# Mutating a helical minibinder against an Alkalicoccobacillus DUF1642 protein

The binder covers a patch of strands and flanking loops on a DUF1642 domain-containing protein from Alkalicoccobacillus, where aromatic and aliphatic side chains lie among lysines and arginine. Structures and binding effects here are computed, and none has been tested experimentally.

Target: MKAVCIETGDTALLQEQKEYFIFPNGESHVYVSKFDNQGAHFGCYEKDFFQEIVEEDPVRPPEPPELNPDLEHGQVYKAFLVWTSKRGFWSLEGKHYYLKQHDKVSSQVWFYEDPECKKLRGIFQKHYFTDYEPIETIPQKEEQALVEESPPELLPEEDWEQMSLF

Starting design: QNLYDEIYDIFKKFGLKEEAEQIYYHIKNFVSPKDGIEFLKRLRKAAKKKVDPYDLAQTAFQILKELLNKQ

Backbone model:
């Protein structure tokens, strides 16, 4: 939750009129962070040092019908993200993304922020998007000779026997 | 070794709970246990670089996509 600091309580760690993220800690205190992440908090302060920034809930379109278009594997599509099921994803709605058919799940797509598909952002159901438009991919010449997916040979870092996570 | 809990704890620190759920679903259903451990190893390395949460999410999905393609 975003809030504005209205009182510093004599700490140099807070600045009046600066926005922070606050997280409840009982009825009278909050954890305070510069990021929307409780684990990144820099301290616990009195709740009344802050005034919550009240934002209107966004007006959201309805969930689209579960229509799953047939997409060609490897083809990049531009599409509009209409709706997502989780509140944590709502800020992504109302934007165009670049999609590829998911390799394992026919109802899902990988979605990217760029048409070159270098900024992979996540995985959504196909029906979350509308206005699918195939776009011309930017093929590399050597990919025509190697149709199958091959890992880059630039880093000799493929030790599958390294299972030590303790 | 509870792979889910370790992955979730990393993402939780960055406020990426929903992304963690998506990633775990795919690891559980489509990735071998060995490659699931590889994902965790690479995720820990990325998280130690003190990256912005969205950069961590992008890196995590890139790793997942690579491992899925190996299956």
């Amino acid at each position: 939750m975003k809030a504005v600091c209205i009182e510093t309580g004599d700490t140099a760690l807070l600045q009046e009129q600066k926005e922070y993220f606050i997280f409840p800690n009982g009825e009278s205190h909050v954890y305070v962070s510069k990021f929307d992440n409780q684990g990144a908090h820099f301290g616990c302060y009195e709740k009344d040092f802050f005034q919550e920034i009240v934002e209107e809930d966004p007006v959201r379109p309805p969930e689209p019908p579960e229509l799953n278009p047939d997409l060609e594997h490897g083809q990049v599509y531009k599409a509009f993200l209409v709706w997502t099921s989780k509140r944590g994803f709502w800020s992504l709605e109302g934007k165009h993304y670049y999609l590829k058919q998911h390799d394992k799940v026919s109802s899902q797509v990988w979605f990217y922020e760029d048409p070159e598909c270098k900024k992979l952002r996540g995985i959504f159901q196909k029906h979350y998007f509308t206005d699918y438009e195939p776009i011309e991919t930017i093929p590399q010449k050597e990919e025509q000779a190697l149709v199958e997916e091959s890992p880059p040979e630039l880093l000799p870092e493929e030790d599958w026997e390294q299972m030590s996570l303790f | 070794q509870n792979l889910y809990d370790e992955i979730y704890d990393i993402f939780k620190k960055f406020g990426l709970k929903e992304e963690a759920e998506q990633i775990y679903y795919h690891i559980k259903n489509f990735v071998s246990p060995k490659d699931g451990i590889e994902f965790l190893k690479r995720l820990r390395k990325a998280a130690k670089k003190k990256v912005d949460p969205y950069d961590l999410a992008q890196t995590a999905f890139q790793i997942l996509k690579e491992l899925l393609n190996k299956q």

The 71-residue binder meets this surface mainly through helices 2 and 4. Residues belong to the binder unless marked as the target's.

## K13R, D35T, L64I

K13 makes a backbone hydrogen bond to target N37, D35 has no steady partner, and L64 rests on target W110. According to the prediction, this variant binds far worse than the starting design. No reliable complex emerges. Isoleucine's branching may fit poorly against the tryptophan, but no mutation is isolated.

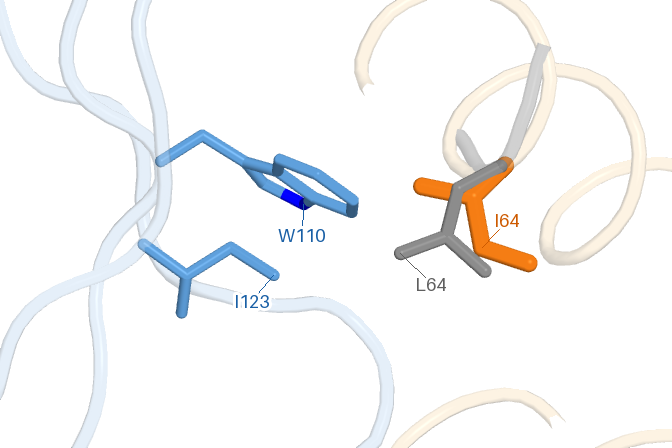
L64I overlaid on the earlier pose near target W110 and I123, with the old side chain gray, the new orange and target residues blue. Each close-up shows one of several predicted models, with close polar atoms joined by dashes; some don't hold up in repeat predictions, and the text doesn't count them.

## E19R, F61S, Q62S

E19 touches target F89 and forms a salt bridge with target R121. F61 lies across target L120 through I123, and Q62 meets target L120. Against the starting design, these mutations are predicted to leave a far poorer binder. Its placement is uncertain, plausibly because arginine reverses a paired charge while serine removes a broad hydrophobic contact.

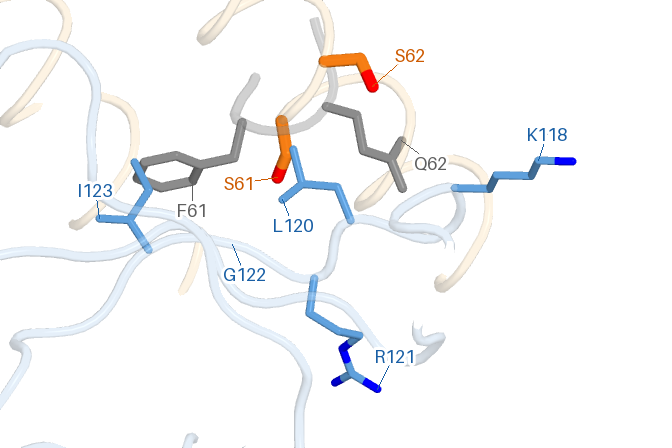
F61S and Q62S beside target L120, R121, G122 and I123.

## E18D, E21A, K41R

E18 contacts target K86, G88 and F89, E21 grazes target K86, and K41 has no lasting contact. Modelled with the target, the variant seems no different as a binder and is set aside. In a shifted pose, D18 hydrogen-bonds to the target G88 backbone and A21 meets target L165, without evident net gain.

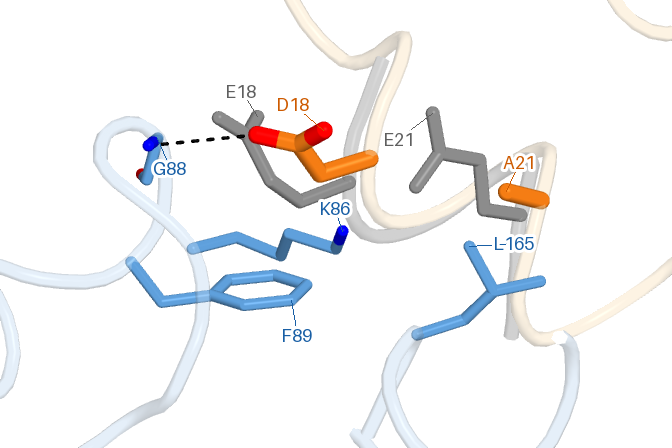
E18D and E21A near target K86, G88, F89 and L165, with the old binder overlaid on the new pose.

## E18R, I37L, L68E

E18 sits by target K86, I37 touches target M163, and L68 leans on target W110. The prediction has this variant binding far worse than the starting design. It finds no dependable pose. Arginine may repel the lysine, and glutamate probably suits the tryptophan face poorly.

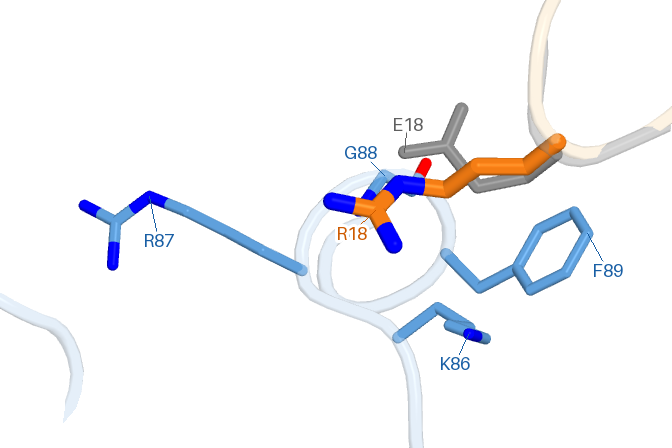
E18R overlaid on the earlier pose near target K86, R87, G88 and F89.

## F14W, Q22E

F14 brushes target N37, while Q22 contacts target F89 and hydrogen-bonds to the target I123 backbone. Predicted binding is about unchanged, so the starting design stays. The pose moves, W14 has no steady partner and E22 only skims target I123, suggesting that Q22's contacts are dispensable here.

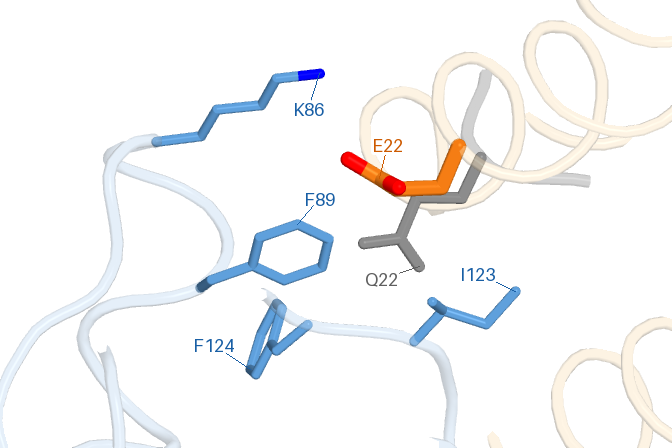
Q22E beside target F89 and I123.

## F30L, K34F, L68K

F30 rests against target K104 and V105, K34 has no regular contact, and L68 touches target W110. In the model, this variant appears a far weaker binder. Its position is unresolved. Losing the ring at 30 or placing a charge at 68 could each be responsible.

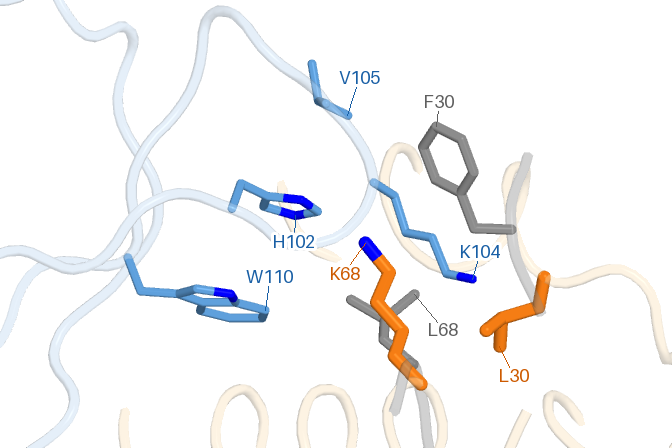
L68K and F30L overlaid on the earlier pose near target K104, V105 and W110.

## E6W, F30M

E6 makes no steady contact, and F30 covers target K104 and V105. According to the prediction, the variant binds far worse than the starting design. No convincing complex forms. Flexible methionine may be a poor substitute for a flat ring, though E6W could contribute.

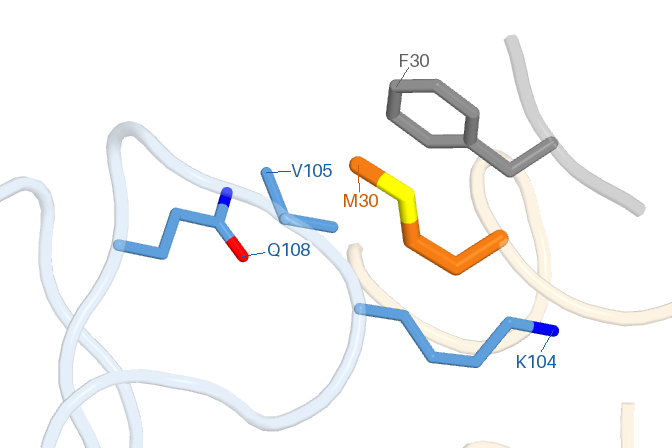
F30M beside target K104, V105 and Q108.

## E19Y, K45H, K65V

E19 pairs with target R121, K45 grazes target E157, and K65 stretches across target W110 and L120. These mutations are predicted to leave a poorer binder than the starting design. In an altered pose, Y19 trades the salt bridge for a hydrogen bond, V65 misses target L120, and L64 leaves target W110. Lost charge pairing and reach are plausible causes.

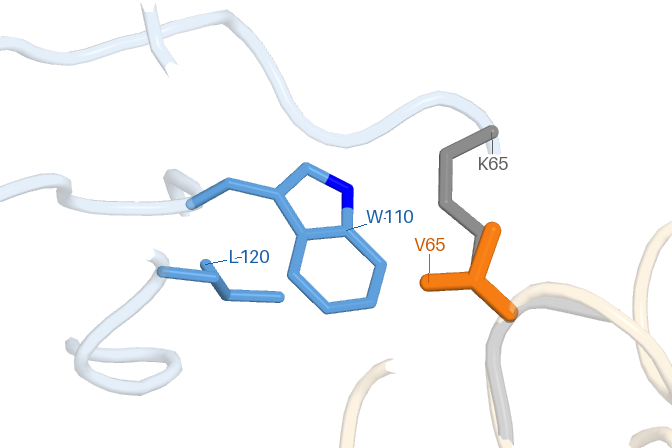
K65V near target W110 and L120, with the old binder overlaid on the new pose.

## D5E, H26Q, N69K

D5 has no stable partner, H26 hydrogen-bonds to target H102 and Q108, and N69 skims target D103. Modelled in complex, the variant seems a stronger binder and becomes the best design so far. The pose adjusts, with Q26 keeping both hydrogen bonds and contact with target I123. Its flexible amide may fit better, or K69 may favor the nearby aspartate, but the contacts leave the cause open.

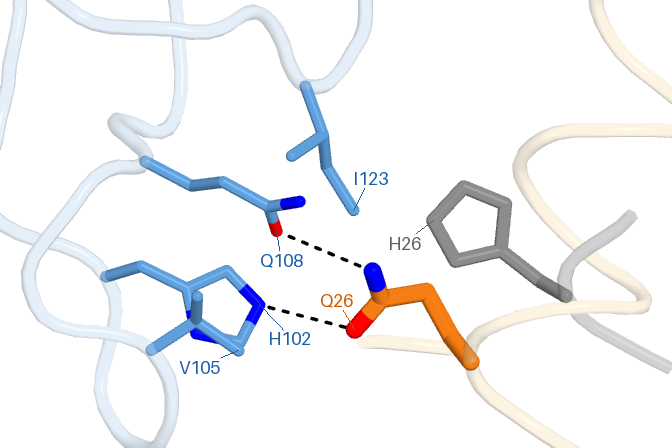
H26Q beside target H102, Q108 and I123.

## K13T, R42I

K13 now only brushes target D36 and N37, and R42 has no persistent contact. The variant is predicted to bind much like the best design so far and is not kept. T13 remains peripheral and I42 finds no partner, which may explain the indifference, although Y54 loses target E113 as the binder moves.

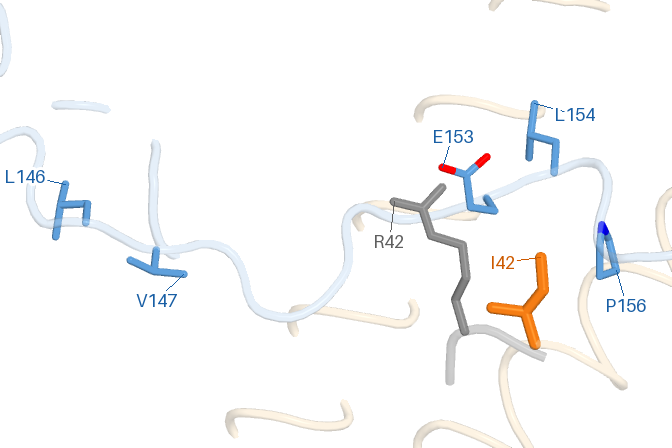
R42I near target L146, L154 and P156.

## V51D, F61M, Q62D

V51 touches target F35, F61 spans target L120 through I123, and Q62 grazes target L120. Against the best design so far, the mutations are predicted to leave a far poorer binder. No trustworthy pose results. Methionine may not replace the ring, and both aspartates put charge near hydrophobic partners.

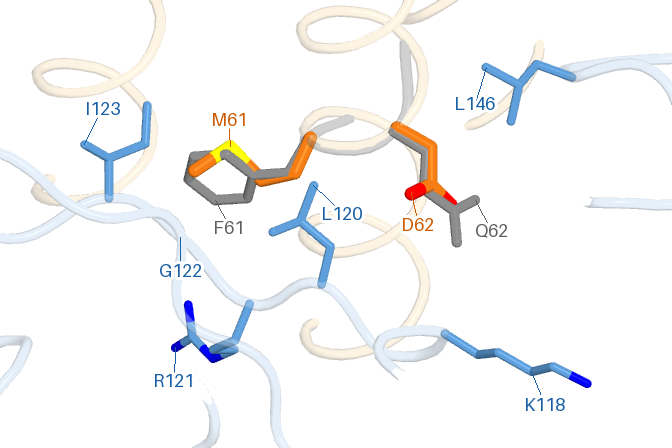
F61M and Q62D overlaid on the earlier pose near target L120, R121, G122 and I123.

## K13Y, I37Y, K65F

K13 skims target D36 and N37, I37 now lacks a steady partner, and K65 contacts target W110 and L120. The modelled variant seems a weaker binder than the best design so far. In a shifted pose, Y13 reaches target F35 and A40, and F65 keeps both partners. These contacts do not explain the decline.

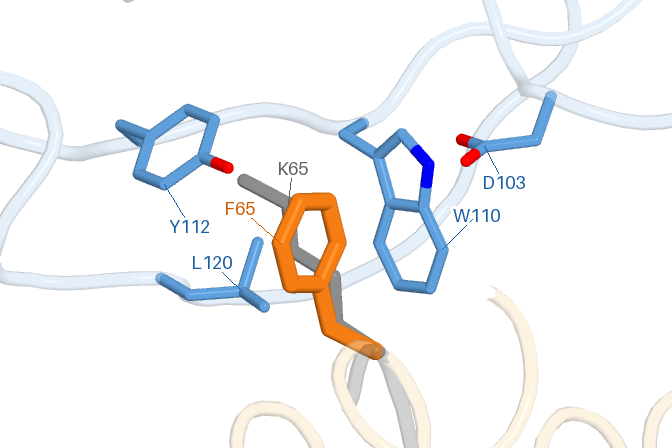
K65F near target W110 and L120, with the old binder overlaid on the new pose.

## K41Q, L68K

K41 has no consistent contact, while L68 lies against target W110. According to the prediction, this variant binds far worse than the best design so far. It cannot be placed reliably. L68K is the likelier cause, since every charged replacement there has accompanied the same collapse.

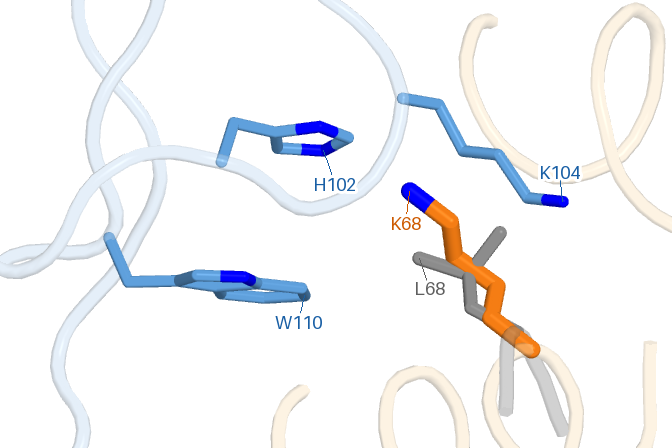
L68K overlaid on the earlier pose near target H102, K104 and W110.

## F30Y, A57R

F30 contacts target K104 and V105, and A57 has no steady partner. The pair is predicted to give a better binder and is carried forward. Y30 keeps both contacts, and R57 lies against target R121 despite their like charges. The binder resettles, bringing E21 and Q22 to target L165 and F166 while Y54 leaves target R121. The retained ring and added contacts may outweigh the repulsion.

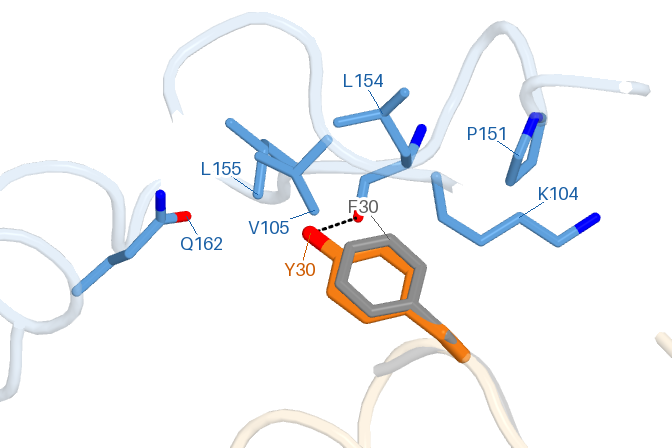
F30Y near target K104, V105 and L154, with the old binder overlaid on the new pose.

## E18D, Y24I, L68I

E18 touches target K86, G88 and F89, Y24 has no lasting contact, and L68 meets target W110. Modelled with the target, the variant seems stronger than the best design so far and replaces it. D18 stays by target K86 and F89, while I68 adds target H102 and K104. This wider packing may drive the gain, since E18D earlier appeared in a neutral variant, but it is not isolated.

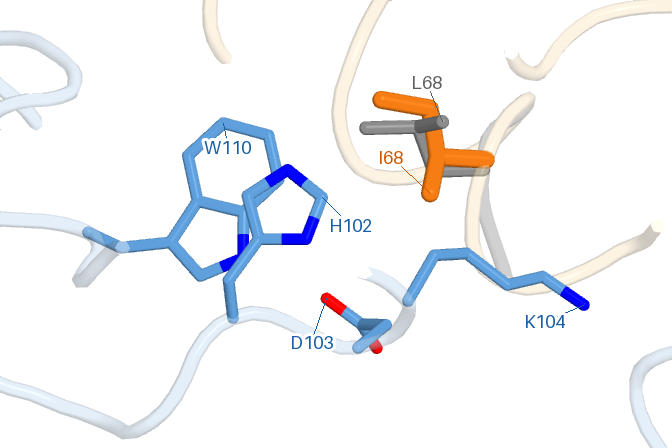
L68I near target H102, K104 and W110, with the old binder overlaid on the new pose.

## Y25M, K65G, K69M

Y25 lies against target Q162, L165 and F166, K65 against target W110 and L120, and K69 against target L146. Predicted binding is far worse than for the best design so far. The pose changes: M25 loses its partners, G65 scarcely reaches target W110, and M69 meets target D103. Lost packing probably matters, and glycine may also destabilize helix 4.

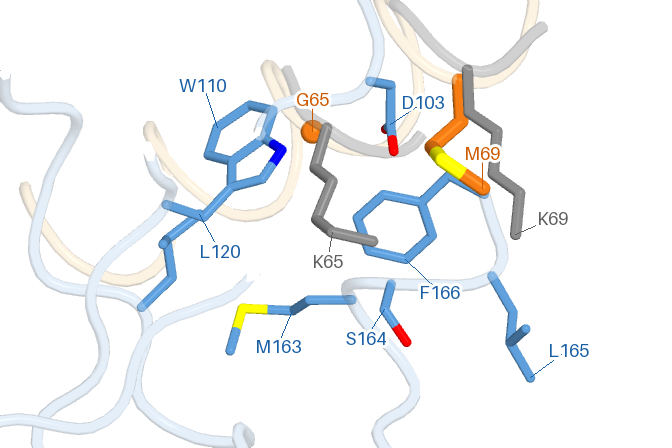
K69M and K65G near target D103, W110 and L120.

## What the target wants from a binder

The best design overall carries D5E, E18D, Y24I, H26Q, F30Y, A57R, L68I and N69K. It has a confidently modelled interface and is predicted to bind far better than the start.

Final design: QNLYEEIYDIFKKFGLKDEAEQIIYQIKNYVSPKDGIEFLKRLRKAAKKKVDPYDLRQTAFQILKELIKKQ

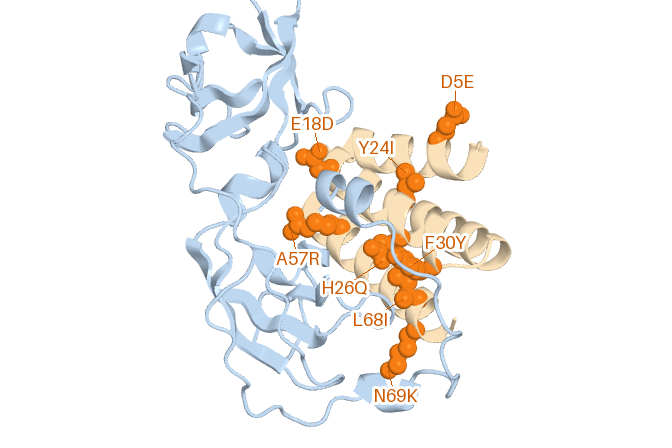
The final complex, with the target pale blue, the binder pale orange and mutated side chains as orange spheres.

On helix 4, the predictions favor F61 across target L120 through I123, with L64, the long K65 side chain and an aliphatic residue at 68, best seen with isoleucine, around target W110. On helix 2, they favor acids at 18 and 19 near target K86 and R121, a hydrogen-bonding glutamine at 26 facing target H102 and Q108, and aromatic rings at 25 and 30 against target F166 and V105, respectively.

They disfavor charge at 68, arginine at 18 or 19, loss of the rings at 25, 30 or 61, and the replacements tried at 65. Because every variant combines mutations, these preferences remain inferences, strongest where the same pattern recurs.